Reshaping a minibinder for the RNA methyltransferase RsmD

The target, 16S rRNA (guanine(966)-N(2))-methyltransferase RsmD from Gemmatimonadota: MRIIAGAWRGRTISAPPNEVVRPTADRAREAWMSMLHHELPDARVVDLFAGSGSLGLEALSRGAESCDFVELSSSALKSLRDNAAKLGAGARATIHRADALEFVQGKGPDTWDLAFADPPYNLGLGAQLATLWLEQPFSRILSVEHHAEEEMPPASDRRSWGTTGVSIYRQPSSSRSGER

The starting binder, 65 residues long: MIEKLEKLADSYMLLMYKYFRLYWKYKKNANKNKKARKMYRKMKKKKRKYKMKYLKVDQKIEEMQ

This is the structural model for those sequences.
């Protein structure tokens, strides 16, 4: 798996064992980042369900100010720490061993500019996270990957590529590009 | 061997998230009735139980690597 764009473009990151990197997944990740192109520079990011860190590390590569990575699995955390160290992420990356849904409880709407979530499929976690965000925002923008046909709360923007869907939730009038 | 532990960890993670969803469901209605408050507390305890079970198995897997 490779970083697609930015300061670390072309750098290789490792994934947990038994994971297969597919060209469609790379294209979906690139399309996802393109949807958020204007939001990434100087953004404070959280990667909920970080795994090996591919989303959060891509965001840092594309100019995010910082990324909090949230992951509970020891094997995923080992890969994430190794990847962040290889790239020299330093103080820009903070790694938390936590479950994502508990981690965001009590956080306010300006805690992060952008929250990414790529939860395991077939558990309803994406829809549940979006519901929590709509009730009590913990970021200015939430972006969730889910199965293309998954029923999600109404989103500000939703796209799909094959079986992969992404839903984006934005607070009214919130945007880093609109601030002076 | 390690594969069996990994399947067990996955099962505990699924249960942890199942009870988190139920906890959230009952928390939303806890102020409306006594039954919802009782279930909210029960689901919170179950979520915590399976989180601890997951962490124990996950630690064992880590030690074998």
């Amino acid at each position: 798996m490779r970083i697609i764009a930015g300061a670390w473009r072309g750098r290789t990151i490792s994934a947990p064992p038994n994971e297969v990197v597919r060209p469609t997944a790379d294209r979906a990740r690139e399309a996802w980042m393109s949807m958020l192109h204007h939001e990434l520079p100087d953004a404070r990011v959280v990667d909920l369900f970080a795994g090996s860190g591919s989303l959060g590390l891509e965001a840092l590569s594309r100019g995010a100010e910082s990324c909090d990575f949230v992951e509970l699995s020891s094997s995923a955390l080992k890969s994430l720490r190794d990847n962040a160290a290889k790239l020299g992420a330093g103080a820009r990356a903070t790694i938390h061993r936590a479950d994502a849904l508990e981690f965001v409880q009590g956080k306010g709407p300006d805690t992060w500019d952008l929250a990414f979530a790529d939860p395991p499929y077939n558990l309803g976690l994406g829809a549940q996270l979006a519901t929590l965000w709509l009730e009590q925002p913990f970021s200015r923008i939430l972006s969730v990957e889910h199965h293309a046909e998954e029923e999600m709360p109404p989103a500000s923007d939703r796209r799909s590529w094959g079986t992969t869907g992404v839903s984006i939730y934005r607070q009214p009038s919130s945007s880093r590009s609109g601030e002076r | 061997m390690i594969e069996k532990l990994e399947k067990l960890a996955d099962s505990y993670m699924l249960l942890m998230y199942k009870y988190f969803r139920l906890y959230w469901k009952y928390k939303k209605n806890a102020n409306k009735n006594k039954k919802a408050r009782k279930m909210y507390r029960k689901m919170k305890k179950k979520k915590r139980k399976y989180k601890m079970k997951y962490l124990k198995v996950d630690q064992k897997i880590e030690e074998m690597q």

The site on the target includes hydrophobic F49, L72, L101, L123, L125 and L132, acidic D99, E102 and E135, and a polar patch of S73, S74, S75 and R97. The binder meets it with two helices. Nothing here has been made or tested, so structures and outcomes alike are computed. Each step starts from the best design so far and is compared with it.

In which direction do L14I and F20Q push binding? Prediction: nowhere, and neither is kept. Binder I14 still rests on target L123, and Q20 takes over the phenylalanine's contact with target L101, suggesting that this contact needs no aromatic ring.

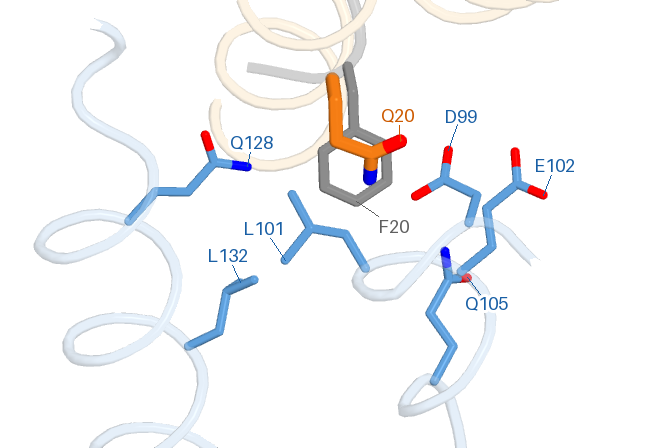
F20Q near target L101, with the old side chain gray, the new one orange and target residues blue. These views use one predicted model apiece and draw its polar contacts as dashes; the text counts only contacts that most of the models share.

Do Y17L and F20V help or harm binding? Prediction: they harm it, and are dropped. In the binder's first helix, Y17 lies against target F49, D99 and L125, and F20 against L101. The variant has no reliable pose. Shrinking both rings may leave this surface poorly covered.

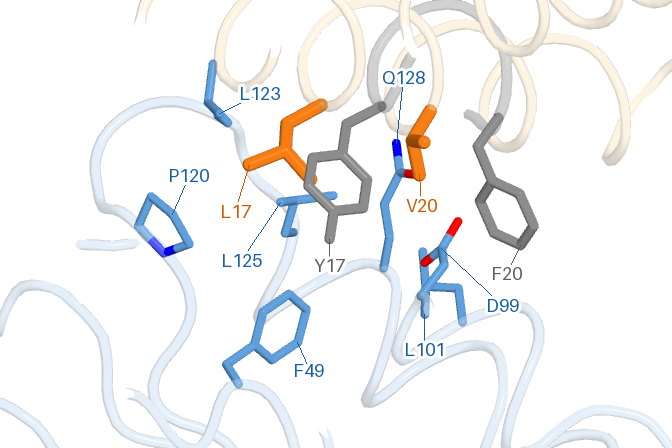
Y17L and F20V beside target F49, D99, L101 and L125.

Do K27M, K47T, K51F and L55W strengthen or weaken the complex? Prediction: they weaken it greatly, and are discarded. Binder K47 and K51, in the second helix, each form salt bridges with target D99 and E102, while K27 and L55 only graze the target. Losing both bridging charges is a plausible cause, but four changes and an uncertain pose leave it open.

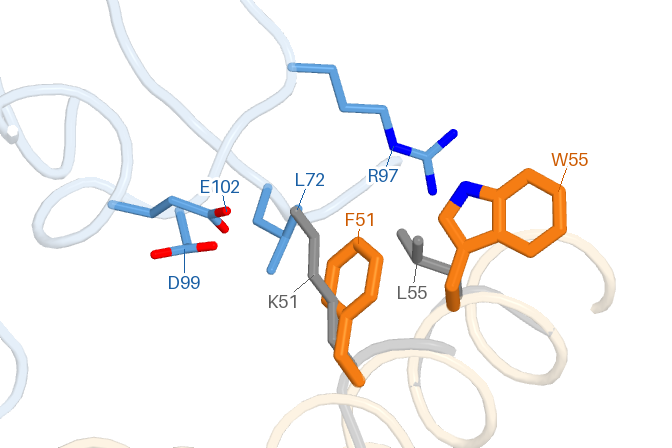
K51F and L55W, laid onto the earlier design's pose, near target L72, R97, D99 and E102.

Which way does K47R move binding? Prediction: it stays put, so the lysine remains. Arginine keeps the salt bridges to target D99 and E102, and either positive side chain seems to serve.

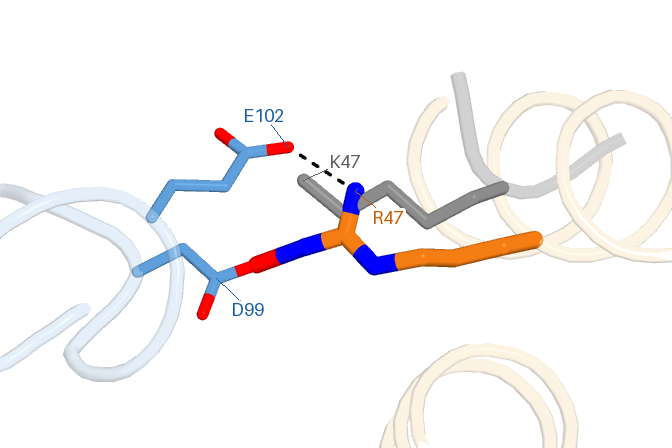
K47R beside target D99 and E102.

Is Y54M a help or a harm? Prediction: a harm to binding, so it is rejected. The tyrosine, in the binder's second helix, packs against target L72, and with methionine the model finds no convincing pose. A broad, rigid ring probably covers that leucine better than a flexible chain.

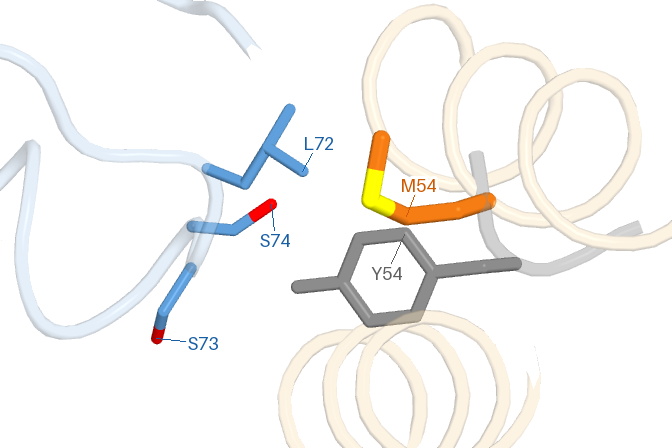
Y54M near target L72, S73 and S74.

Does R21V make the complex stronger or weaker? Prediction: stronger, and it is carried forward. The arginine hydrogen-bonds to the backbone of target L123 and leans on Q128, whereas valine keeps only the Q128 contact. A compact nonpolar group may suit these leucine-rich surroundings better than a long charged one, even at the cost of a hydrogen bond.

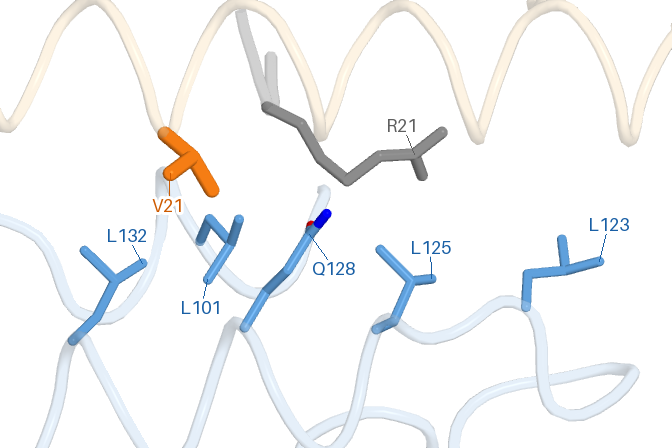
R21V among target L123, L125 and Q128.

Where do I2S, M16H, K51I and Q65S take binding? Prediction: nowhere much, and they are set aside. Binder position 16 trades packing on target L72 and D99 for a hydrogen bond to D99. Position 51 gives up its salt bridges and touches L72 instead, so its charge looks dispensable in this combination. Neither terminal serine makes steady contact.

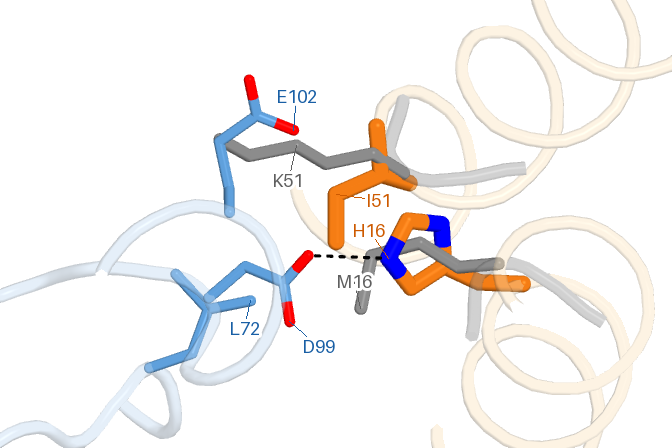
M16H and K51I near target L72, D99 and E102.

Do F20N and E62L help binding or hurt it? Prediction: they hurt it, and are left behind. Binder N20 still touches target L101, and L62 still touches S74, so the contacts do not explain the loss.

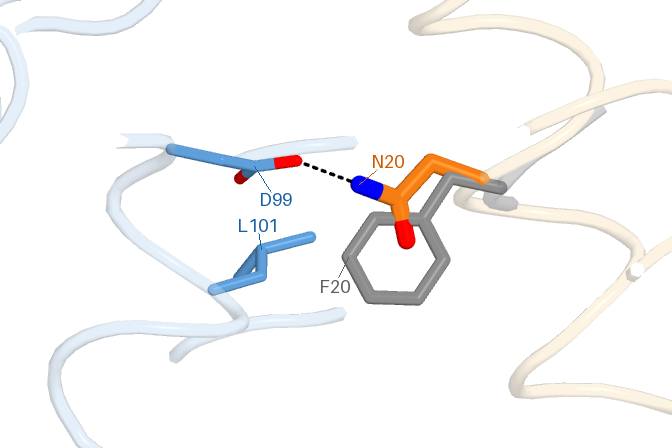
F20N near target D99 and L101, with the old binder laid onto the new pose.

Do E6Y and W24Y tighten or loosen the complex? Prediction: they tighten it, and both are kept. Where the glutamate only brushes target N18, Y6 packs against it and hydrogen-bonds to S75. Binder Y24 retains the tryptophan's contact with target L132 and adds a hydrogen bond to Q105. Tyrosine's ring and hydroxyl seem suited to such mixed surfaces, though either substitution could be responsible. Binder E62 also gains a salt bridge to target R97.

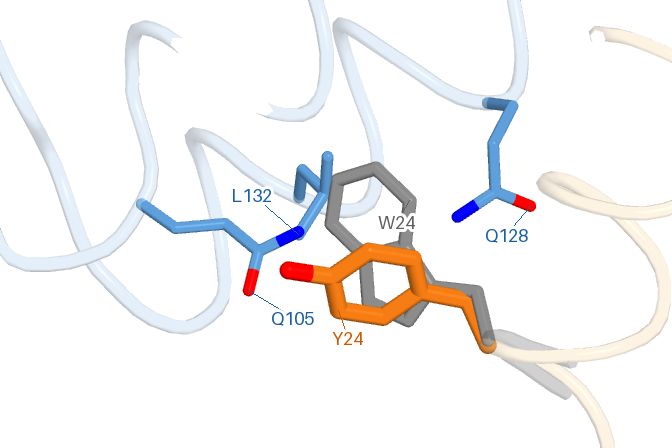
W24Y beside target Q105, Q128 and L132, with the old binder laid onto the new pose.

In which direction does Q65H push binding? Prediction: downward, so the glutamine stays. By now this last binder residue hydrogen-bonds to target S75. Histidine makes no lasting contact, and binder Y6 loses its own bond to S75. Those bonds may account for the drop, since Q65S is tolerated earlier, when the glutamine scarcely reaches S75.

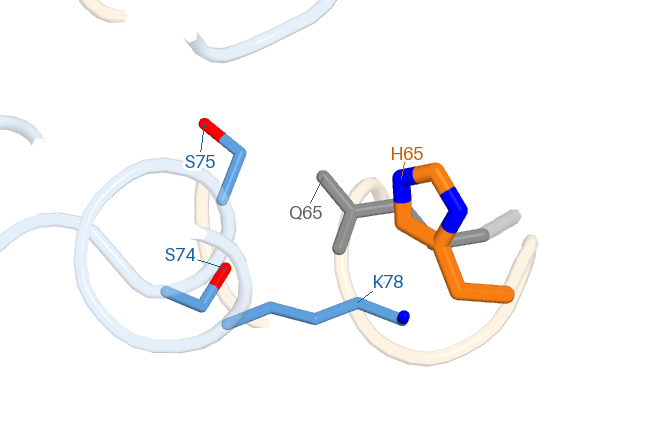
Q65H near target S74, S75 and K78.

Do M13L, L14T, M16Y and K18R help or harm binding? Prediction: they help, and all four go forward. Binder Y16 exchanges the methionine's contact with target L72 for hydrogen bonds to D99 and E102, while L13 eases away from L72. Binder T14 stays on target L123, and R18 and the unchanged Y17 now join it. Fuller coverage of that leucine may contribute, but no single substitution can take the credit.

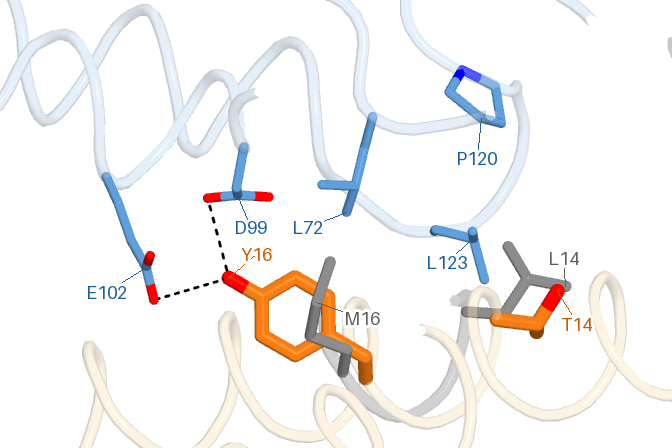
M16Y and L14T near target L72, D99, E102 and L123.

Do D10N and Y54K strengthen or weaken the complex? Prediction: they weaken it sharply, and are rejected. Binder N10, previously almost out of contact, hydrogen-bonds to target S73 and S75. Binder K54 still touches target L72 and bonds to its backbone, but brings a positive charge close to R97. Repulsion and the missing ring could outweigh the new bonds.

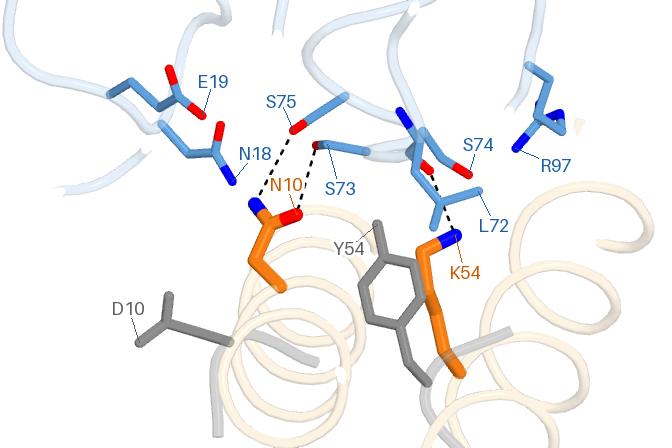
Y54K and D10N near target L72, S73, S75 and R97.

Which way do K28F and K47I move binding? Prediction: downward, and neither is kept. The binder's lysines pair with target E135 and E102, respectively. F28 merely lies against E135, and I47 loses steady contact. Nonpolar side chains cannot complement these acids, a likely reason for the decline.

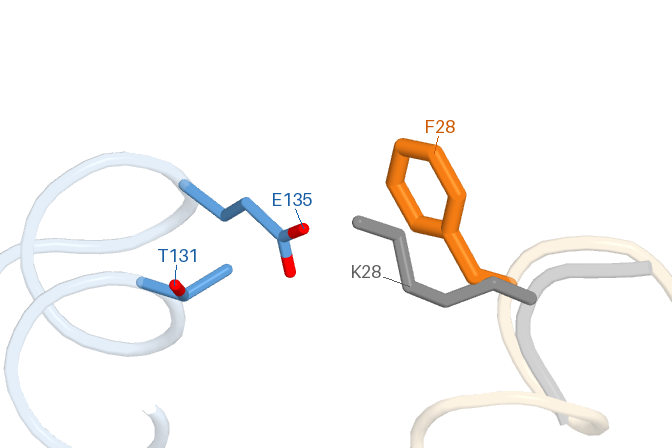
K28F beside target T131 and E135.

Are Y17R and Y54K a help or a harm? Prediction: a harm to binding, so the pair is dropped. Binder R17 keeps the tyrosine's contacts with target F49 and L125 but loses L101 and L123. Binder K54 again sits near target R97, and the pose shifts. Every variant lacking Y54 has fared worse, which casts suspicion on that substitution.

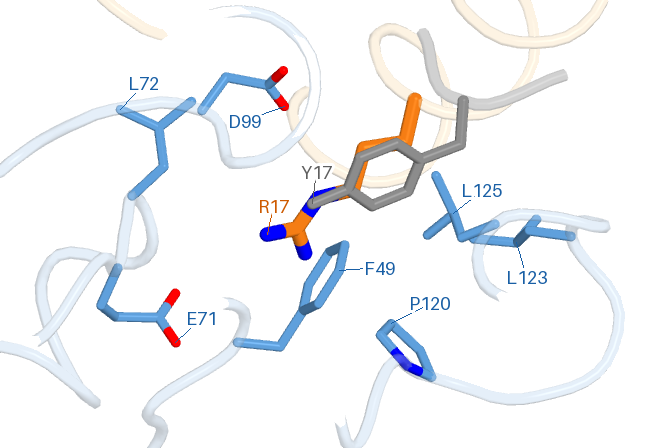
Y17R among target F49, L123 and L125.

Do Y17R and F20S make the complex stronger or weaker? Prediction: stronger, and both are carried forward. Binder R17 now lies along target P120, L123 and L125, presumably using the nonpolar stem of its side chain. Binder S20 largely withdraws from target L101 and Q128, while Y24 moves onto L101 and V21 onto L125. The small serine may make room for this repacking. The result also points to Y54K as the previous step's liability.

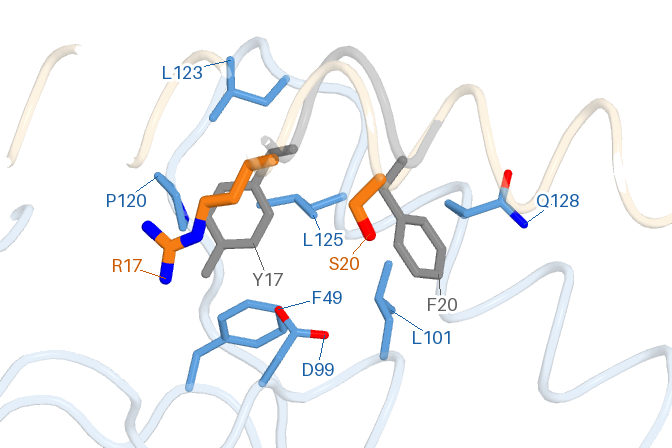
Y17R and F20S near target L101, P120, L123 and L125.

Where does Y16F take binding? Prediction: it stays about level, and the tyrosine is retained. Phenylalanine loses the hydrogen bonds to target D99 and E102 but packs on L72 and D99. Either the hydroxyl adds little or the new packing makes up for it.

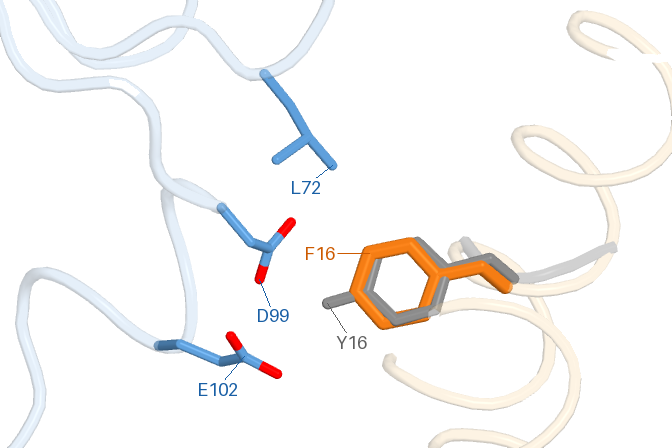
Y16F beside target L72, D99 and E102.

The best design overall carries E6Y, M13L, L14T, M16Y, Y17R, K18R, F20S, R21V and W24Y, all in the first helix. It is predicted to bind far better than the start, with a confidently modelled interface.

Its sequence: MIEKLYKLADSYLTLYRRYSVLYYKYKKNANKNKKARKMYRKMKKKKRKYKMKYLKVDQKIEEMQ

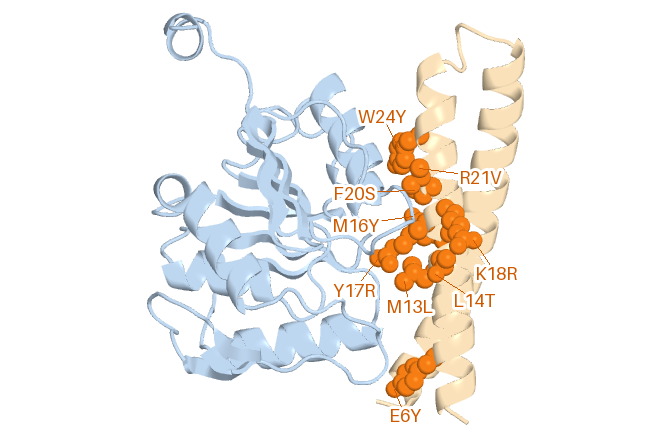
The final complex, with the target pale blue, the binder pale orange and side chains that differ from the start as orange spheres.

What does this target want? The predictions favor covering its leucines: compact valine at binder position 21 near target L125 and Q128, arginines at 17 and 18 along L123, and tyrosine at 24 across L101 and L132. Position 20 can be small alongside R17, and either tyrosine or phenylalanine serves at 16. Binder Y6 reaches target N18, and Y54 covers target L72.

Around that packing, they favor positive side chains at binder positions 28 and 47, facing target E135 and E102. Binder D58 and E62 pair with target R97, and binder Q65 hydrogen-bonds to target S75. The changes to avoid are removing the ring at 54, especially for a positive charge, stripping several bridging lysines at once, and placing histidine at 65. An extra hydrogen bond is not in itself a sign of better predicted binding.